# Shaping an antibody interface against a cupredoxin-like domain

The target was an EfeO-type cupredoxin-like domain-containing protein from Gammaproteobacteria.

Target sequence: MGLIAGLSLGLSFPLHADNLPGFSLTAKDGRFLPEQIDIPAGQKVRLVVKNEGPGPEEFESSALNREKVILPGKSAEIFIGPLKPGTYDFYGEFHPQTARGRIVAR

Starting antibody Fv, heavy chain (HC) and light chain (LC): VH: QVQLQQPGSELVRPGASVKLSCKASGYDFLLHLMHWVKQRPGQGLEWIGNILPAIGYTNYNEKFKRKATLTVDTSSNTAYMELSSLTSEDSAVYFCTVKKLKYWGQGTSVTVSS VL: DVVMTQTPLSLPVSLGDQASISCRSSQSFQDSPDLNLIHWYLQKPGQSPKLLIYKASKRASGVPDRFSGSGSGTDFTLKISRVEAEDLGVYFCSQRVRYPATFGGGTKLEIK

Here is the predicted structure of the unmutated complex.
Amino acid sequence: MGLIAGLSLGLSFPLHADNLPGFSLTAKDGRFLPEQIDIPAGQKVRLVVKNEGPGPEEFESSALNREKVILPGKSAEIFIGPLKPGTYDFYGEFHPQTARGRIVAR
Amino acid sequence: QVQLQQPGSELVRPGASVKLSCKASGYDFLLHLMHWVKQRPGQGLEWIGNILPAIGYTNYNEKFKRKATLTVDTSSNTAYMELSSLTSEDSAVYFCTVKKLKYWGQGTSVTVSS
Amino acid sequence: DVVMTQTPLSLPVSLGDQASISCRSSQSFQDSPDLNLIHWYLQKPGQSPKLLIYKASKRASGVPDRFSGSGSGTDFTLKISRVEAEDLGVYFCSQRVRYPATFGGGTKLEIK
Repeated sequence: MGLIAGLSLGLSFPLHADNLPGFSLTAKDGRFLPEQIDIPAGQKVRLVVKNEGPGPEEFESSALNREKVILPGKSAEIFIGPLKPGTYDFYGEFHPQTARGRIVAR
Repeated sequence: QVQLQQPGSELVRPGASVKLSCKASGYDFLLHLMHWVKQRPGQGLEWIGNILPAIGYTNYNEKFKRKATLTVDTSSNTAYMELSSLTSEDSAVYFCTVKKLKYWGQGTSVTVSS
Repeated sequence: DVVMTQTPLSLPVSLGDQASISCRSSQSFQDSPDLNLIHWYLQKPGQSPKLLIYKASKRASGVPDRFSGSGSGTDFTLKISRVEAEDLGVYFCSQRVRYPATFGGGTKLEIK
């Protein structure tokens, strides 16, 4: 769908055809955007992290047991959960002072 | 196992340059920052800078920005640090270290004979 | 730069004693456990530093449970509940939250 979907939202982010809910995170300007992502608790989800910056970034979370380097201009899929309800912090290893965020499972 | 192999010592003259090597094995060399650390007797540890081998991305401590140049050879999984315009202040042990400063080489002792 | 100040500089002990080493940073670090990036190393003579404690309180793999770390903000402590001969050497704290990464000046743990 390239993607003017006449009967749907039309501007959905590109998702794989499986049944996992998909979420997006962008690394840019030494930050992660958005800084908070709300996901369903008890359900596995797909997070796509796109690095739009000129340097490398790393999605890092001890709470999620995930770390993944994303080279400039590249994306990575990170599979998360099922999580109990709660808040799960993450940060960018290459910009630890500014690249921060959290996943809230509800 | 992660291993970082460094030559044991280098003897160099003042004003010259030296290129120190750190040969890595046991992990994905391309996707982990390689760091360099200086240790002078009685001066403790000083972070020099790092490099991400996959793209040659570098960060330097400002104190070392005109002293050290970090490079890699990805075909041999080897990181290099070149130290220029050597003085007695550069006599130290230099370590390479990876995976968020968890694994360390044994260090190269550089002696600048005056 | 973040200055890491260690005390004491020298800590003479008998084997079996408890030991306590302090590290104070010139700037406060985050209140999140994932971002409390203070680490402790042991360096034995002629060797490279070895990681003991990361993120203030987490033991690295293979580190005995007699080592513990604590602290937050600006004040951090490493404790050894019963000093053994292999624990002798120089201990360093470090931070890598703010560039440049910096280290404490070291604490030499040695026999009385």

All structures and outcomes here were predicted rather than measured, and real binding may differ.

## HC loops at target F94, LC loops at D89 and E93

The first mutant was HC L52S + LC D34I (numbering is sequential along each chain). HC L52 lay against target P56 and F94, and LC D34 against target S62. Binding dropped sharply, per the model. The antibody could not be placed reliably, so there were no new contacts to read. A small polar serine probably covered the proline and phenyl rings poorly, though either swap could have been responsible.

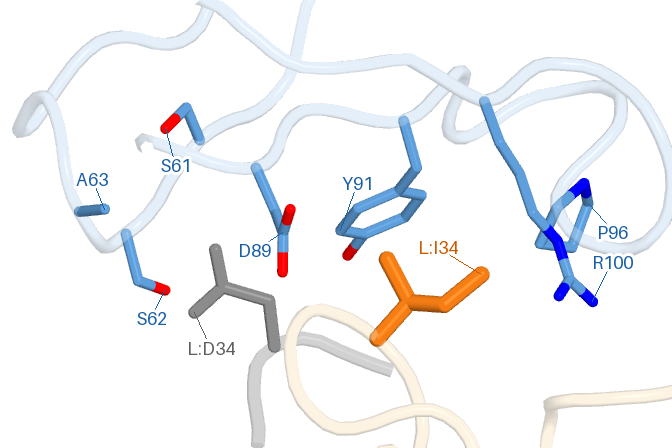
LC D34I overlaid on the earlier pose near target S62, D89 and Y91, with the old side chain gray, the new one orange and target residues blue. Each close-up shows one of several predicted models, with close polar atoms joined by dashes; the text follows the consensus of the predictions, so the two can differ.

In LC S32G + LC R96M, the serine had hydrogen-bonded to target D89 and the arginine had formed a salt bridge with target E93. Set against the running best, still the starting design, the mutant was about equal in predicted binding and was not kept. Both bonds disappeared, and the methionine only grazed target E93 and P96. HC K100 picked up a salt bridge to target E93, which may have compensated.

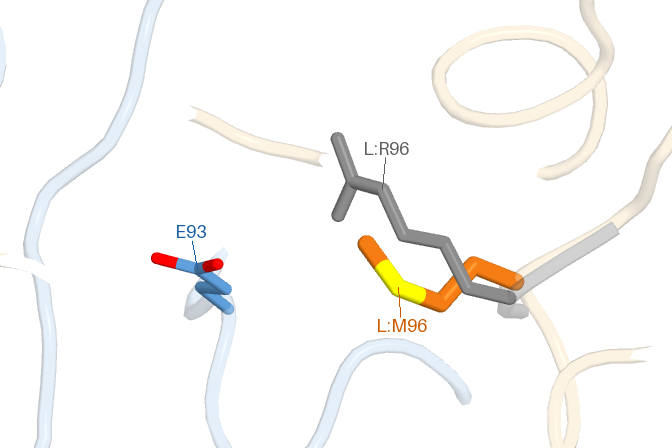
LC R96M beside target E93.

HC L52I + LC S32D changed the leucine on target P56 and F94 and the serine bonded to target D89. The prediction was a far worse binder, with no dependable pose. Isoleucine branches closer to the backbone than leucine and may have fitted poorly, while aspartate may have been repelled by target D89.

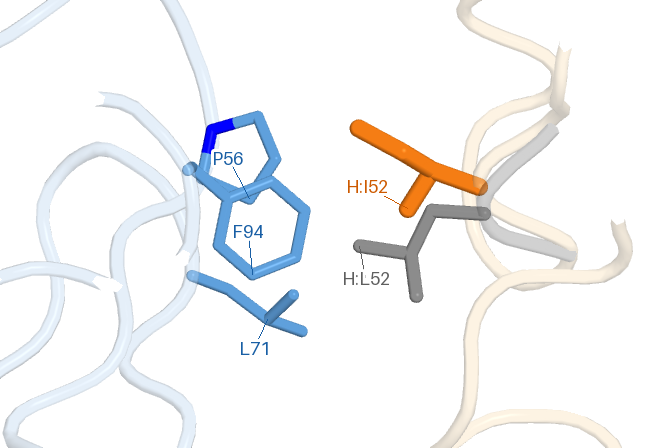
HC L52I overlaid on the earlier pose, with target P56, L71 and F94.

HC L33F + LC L35D replaced one leucine resting on target F94 and another on target Y91 and R100. This mutant was predicted to bind much worse, and its position on the target was uncertain. The larger ring may have crowded target F94, or the aspartate may have been costly to bury beside target Y91.

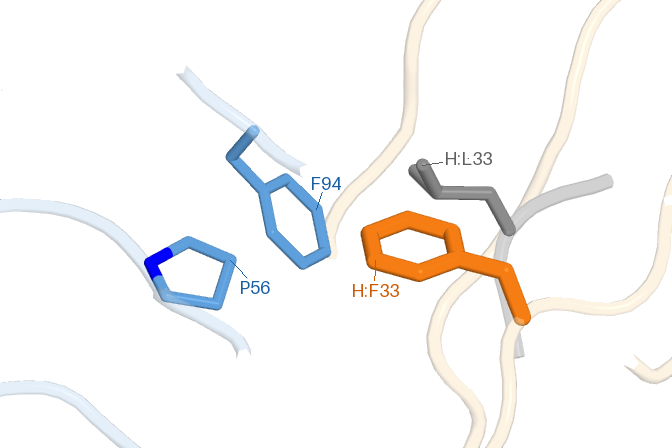
HC L33F with target P56 and F94.

HC L52I + LC S32R again altered the contacts with target P56 and F94 and with target D89. The antibody was expected to bind far less tightly, and no trustworthy pose emerged. Opposite charges at LC 32 had now given the same result, which cast suspicion on the shared HC L52I, although that swap was never tested alone.

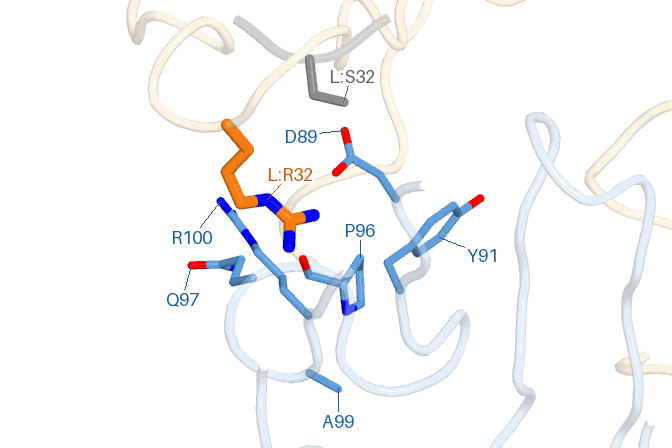
LC S32R overlaid on the earlier pose near target D89, Y91 and R100.

## The CDR3 loops, the acidic patch and target Q97

Next came HC K100N + LC Y99I. The lysine had formed salt bridges with target E58, E60 and E67, while the tyrosine only brushed target F94 and Q97. Modelled binding dropped. The asparagine made just faint contact with target E60, Y91 and E93, and the isoleucine with target Q97. The likeliest cause was the loss of a long, positive side chain from a cluster of glutamates.

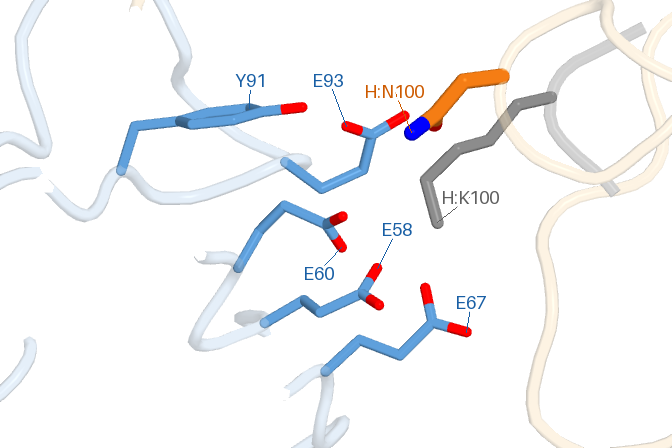
HC K100N among target E58, E60, E67, Y91 and E93.

LC L35I + LC R98Q changed the leucine on target Y91 and R100 and the arginine lying against target Q97. Compared with the running best, its predicted binding was superior, and both swaps were carried forward. LC I35 had no stable target contact, but LC Q98 stayed against target Q97 and added a hydrogen bond to it. Glutamine amides both donate and accept hydrogen bonds, so this pairing plausibly helped, though the swaps were not separated.

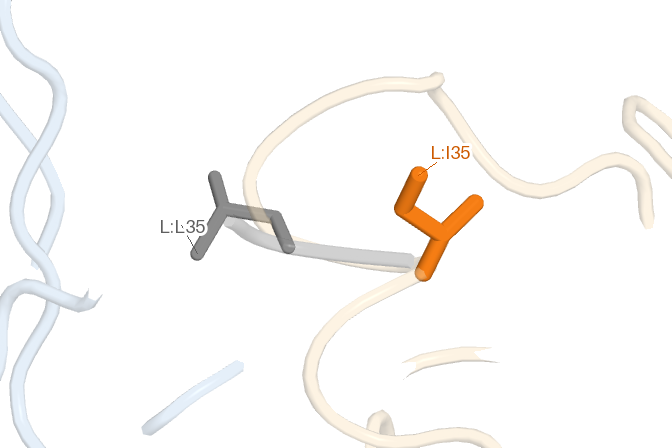
LC L35I, with the old binder overlaid on the new pose and no target residue near enough to draw.

## The surface around target P56 and the flanking LC contacts

HC L33F + LC K55W replaced the leucine on target F94 and a lysine hydrogen-bonded to target S62. The computed result was a much worse binder that could not be positioned with confidence. Both mutants containing HC L33F had fared badly, suggesting limited room beside target F94. Putting a bulky indole in place of the lysine may have added to the cost.

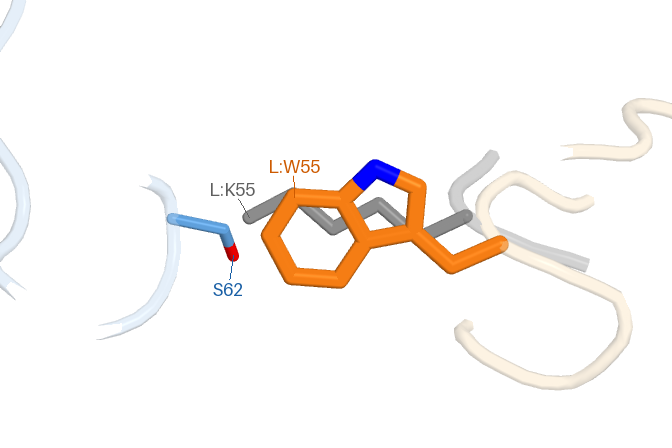
LC K55W overlaid on the earlier pose beside target S62.

In HC L52Q + LC V97G, the leucine had covered target P56 and F94, and the valine had lightly touched target P96, Q97 and R100. The mutant bound far worse in the model, leaving no reliable contacts to inspect. A polar amide probably suited the nonpolar rings poorly, and glycine may also have loosened its loop.

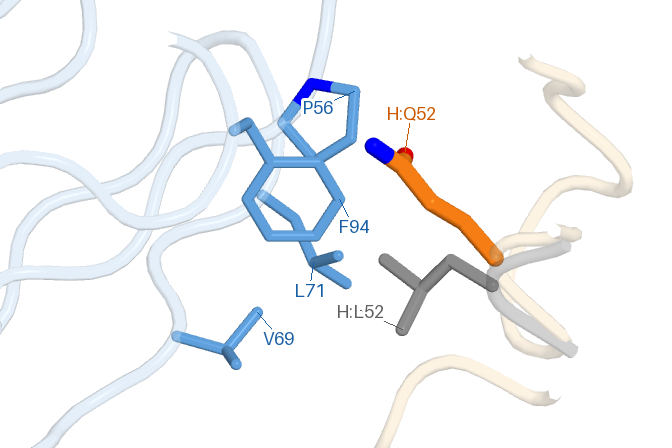
HC L52Q overlaid on the earlier pose, with target P56, V69, L71 and F94.

HC L52F + LC Y99F changed that same leucine along with the tyrosine, which now rested on target P96. The antibody was expected to bind less tightly. HC F52 kept target P56 and F94 and reached V69 and L71, but HC I55 lost its contact with target L71. LC F99 stayed on target P96. The larger HC side chain may have displaced its neighbour, or the tyrosine hydroxyl may have mattered. Touching more of the target was not enough.

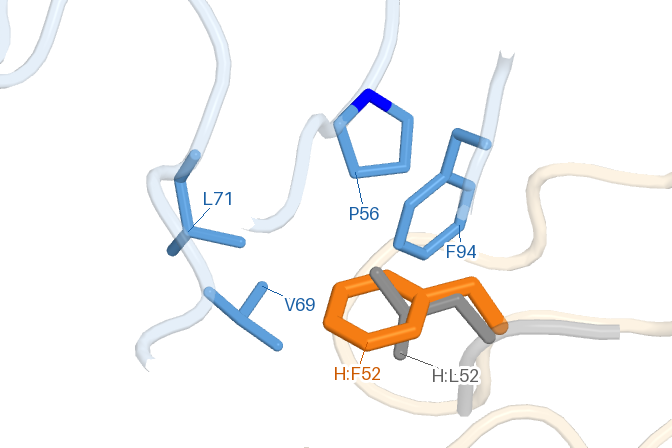
HC L52F with target P56, V69, L71 and F94.

HC Y57R + LC R96N replaced a tyrosine spread over target G55, P56 and F94 and the arginine paired with target E93. Predicted binding fell steeply, and the pose was unresolved. Since an earlier mutant had tolerated losing the LC R96 salt bridge, removal of the aromatic ring was the stronger suspect.

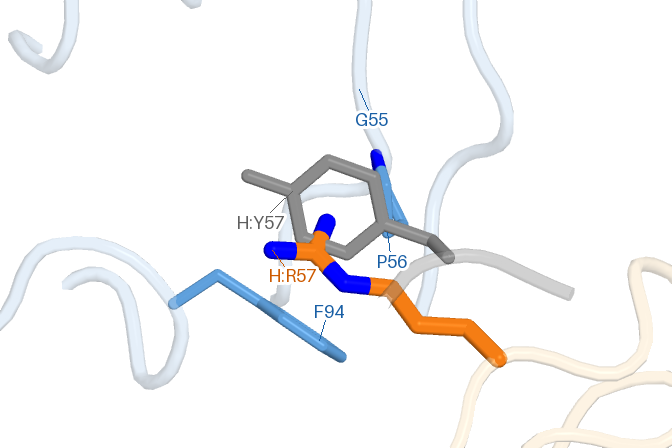
HC Y57R with target G55, P56 and F94.

HC L31M + HC Y57Q changed a leucine that now only skimmed target V69, together with the tyrosine over target G55, P56 and F94. Against the running best, its computed binding was inferior. HC M31 settled onto target V69 and L71, whereas HC Q57 retained only target P56. Aromatic faces stack well on proline and glycine, and losing one probably outweighed whatever the methionine added.

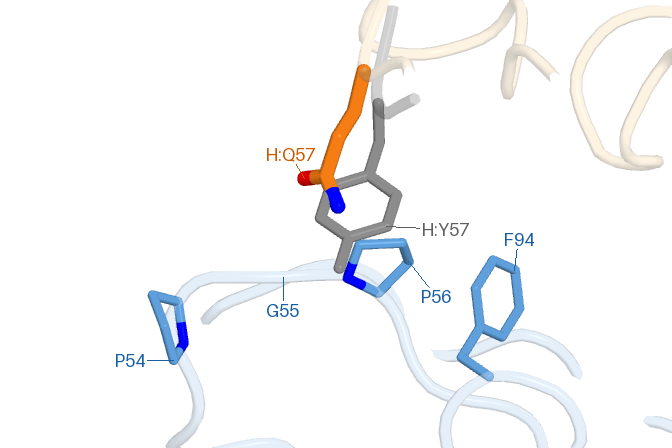
HC Y57Q with target P54, G55, P56 and F94.

In HC I55F + LC R96H, the isoleucine had touched target P56, L71 and P72, and the arginine had paired with target E93. The model gave a far worse binder. HC F55 traded target L71 for G55, the histidine made no lasting contact, and HC W-free position 57 lost target G55 while LC L37 lost target Y91. The new phenyl ring may have disturbed a close fit, but these shifts did not fully explain so large a drop.

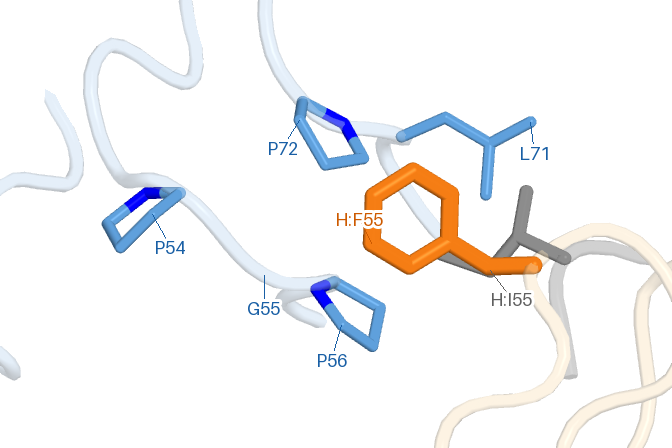
HC I55F with target G55, P56, L71 and P72.

HC L31Y + HC Y57W replaced the leucine at the edge of target V69 and the tyrosine over target G55, P56 and F94. This mutant was predicted to bind better and became the running best. HC Y31 lay on target V69 and L71, while HC W57 covered target G55 and P56 without F94. Methionine at HC 31 had reached the same residues in a losing mutant, so an aromatic ring at either or both positions probably made the difference.

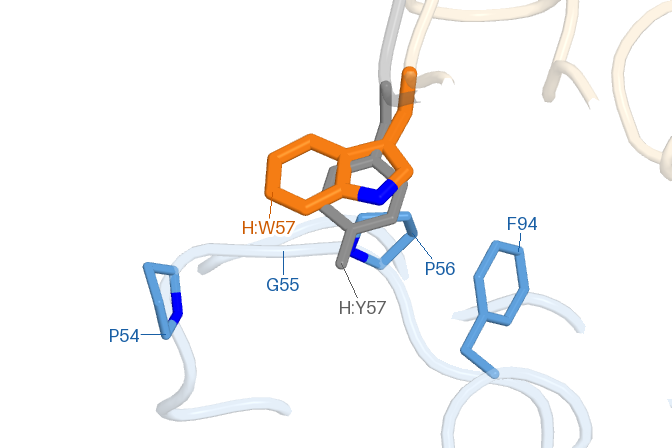
HC Y57W with target P54, G55, P56 and F94.

## The LC loops around target D89, Y91 and R100

LC S32K + LC Q98L changed residues hydrogen-bonded to target D89 and Q97, respectively. The antibody was expected to bind less tightly. LC K32 lay against target R100, bringing positive charges together, and LC L98 touched target Q97 without bonding to it. LC V97 also lost its backbone hydrogen bond with target Q97. Repulsion and the missing polar bonds probably both contributed.

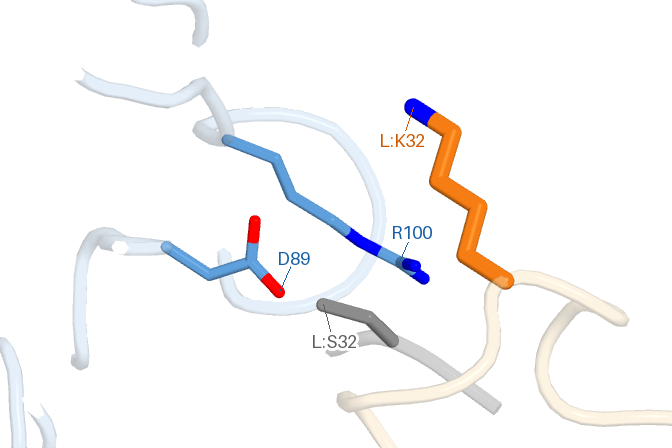
LC S32K with target D89 and R100.

In LC P33Y + LC A101F, the proline had rested on target R100 and the alanine had no consistent contact. Binding rose, per the model, and both swaps joined the running best. LC Y33 lay against target D89 and R100, hydrogen-bonding to D89 and to the backbone of target G101. LC F101 just reached target P96, and HC K100 took over from LC R96 in the salt bridge with target E93. The tyrosine's ring and hydroxyl offered the clearest explanation, although the phenylalanine may have helped indirectly.

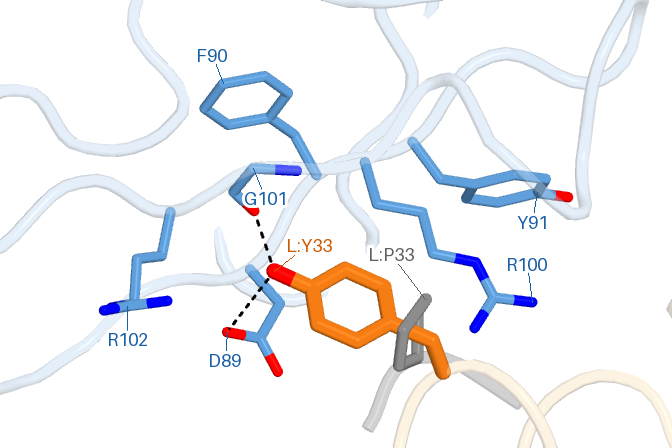
LC P33Y with target D89, Y91, R100 and G101.

HC I55T + LC K55P replaced the isoleucine on target P56, L71 and P72 and the lysine bonded to target S62. Its predicted binding was inferior to that of the running best. The threonine kept only target L71, and the proline had no steady partner. Reduced nonpolar coverage and the lost hydrogen bond probably outweighed a new bond from LC R96 to target Y91.

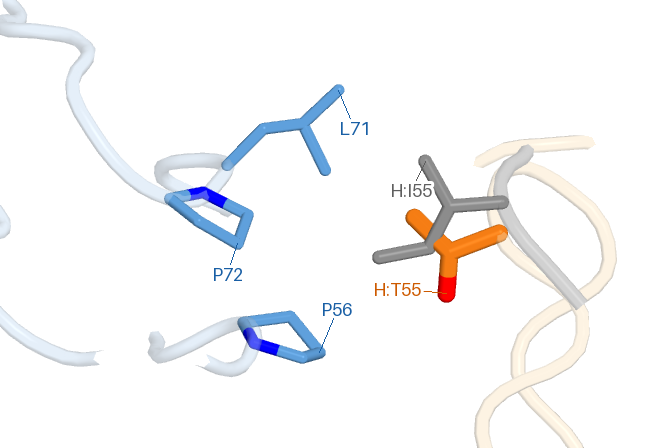
HC I55T with target P56, L71 and P72.

LC L37I + LC V97T changed a leucine on target Y91 and a valine whose backbone bonded to that of target Q97. The prediction was a worse binder. The threonine preserved the backbone bond, but LC I37 left target Y91, which LC I35 now touched. LC Y33 lost its hydrogen bonds to target D89 and G101, and LC D34 its salt bridge with target R100. These modest swaps seemed to have shifted the neighbouring loop.

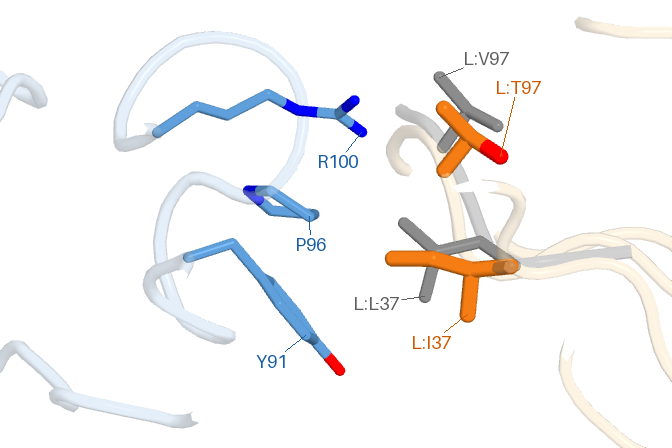
LC L37I + LC V97T with target Y91, P96 and R100.

## The whole interface

The best design overall carried HC L31Y + HC Y57W + LC P33Y + LC L35I + LC R98Q + LC A101F. It was predicted to bind far better than the start, with a confidently modelled interface.

Final sequence: VH: QVQLQQPGSELVRPGASVKLSCKASGYDFLYHLMHWVKQRPGQGLEWIGNILPAIGWTNYNEKFKRKATLTVDTSSNTAYMELSSLTSEDSAVYFCTVKKLKYWGQGTSVTVSS VL: DVVMTQTPLSLPVSLGDQASISCRSSQSFQDSYDINLIHWYLQKPGQSPKLLIYKASKRASGVPDRFSGSGSGTDFTLKISRVEAEDLGVYFCSQRVQYPFTFGGGTKLEIK

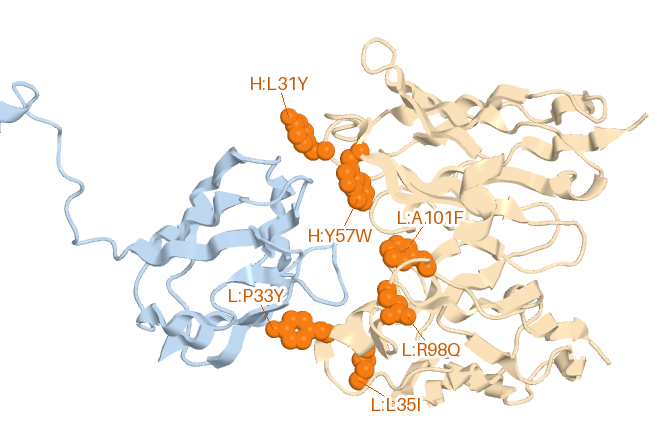
The final complex, with the target pale blue, the binder pale orange and side chains that differ from the start as orange spheres.

Because swaps came in pairs, preferences at single positions remained inferences. Over target P56, V69, L71, P72 and F94, the predictions favored closely fitted nonpolar side chains: leucines at HC 33 and 52, isoleucine at HC 55, and aromatic rings at HC 31 and 57. At the acidic patch of target E58, E60, E67 and E93, they favored a positive lysine at HC 100.

On the LC, they favored tyrosine at 33 against target D89, R100 and G101, leucine at 37 on target Y91, and glutamine at 98 bonded to target Q97. Supporting contacts came from LC D31 and D34 to target R100, LC K55 to target S62, and LC Y99 to target P96 and the E93 backbone.

The predictions argued against reshaping HC L52, enlarging HC L33 or I55, placing polar nonaromatic residues over target P56, neutralizing HC K100, and bringing positive charge beside target R100. Even leucine to isoleucine depended on position: it appeared in an improved mutant at LC 35, but only in poorer ones at HC 52 and LC 37.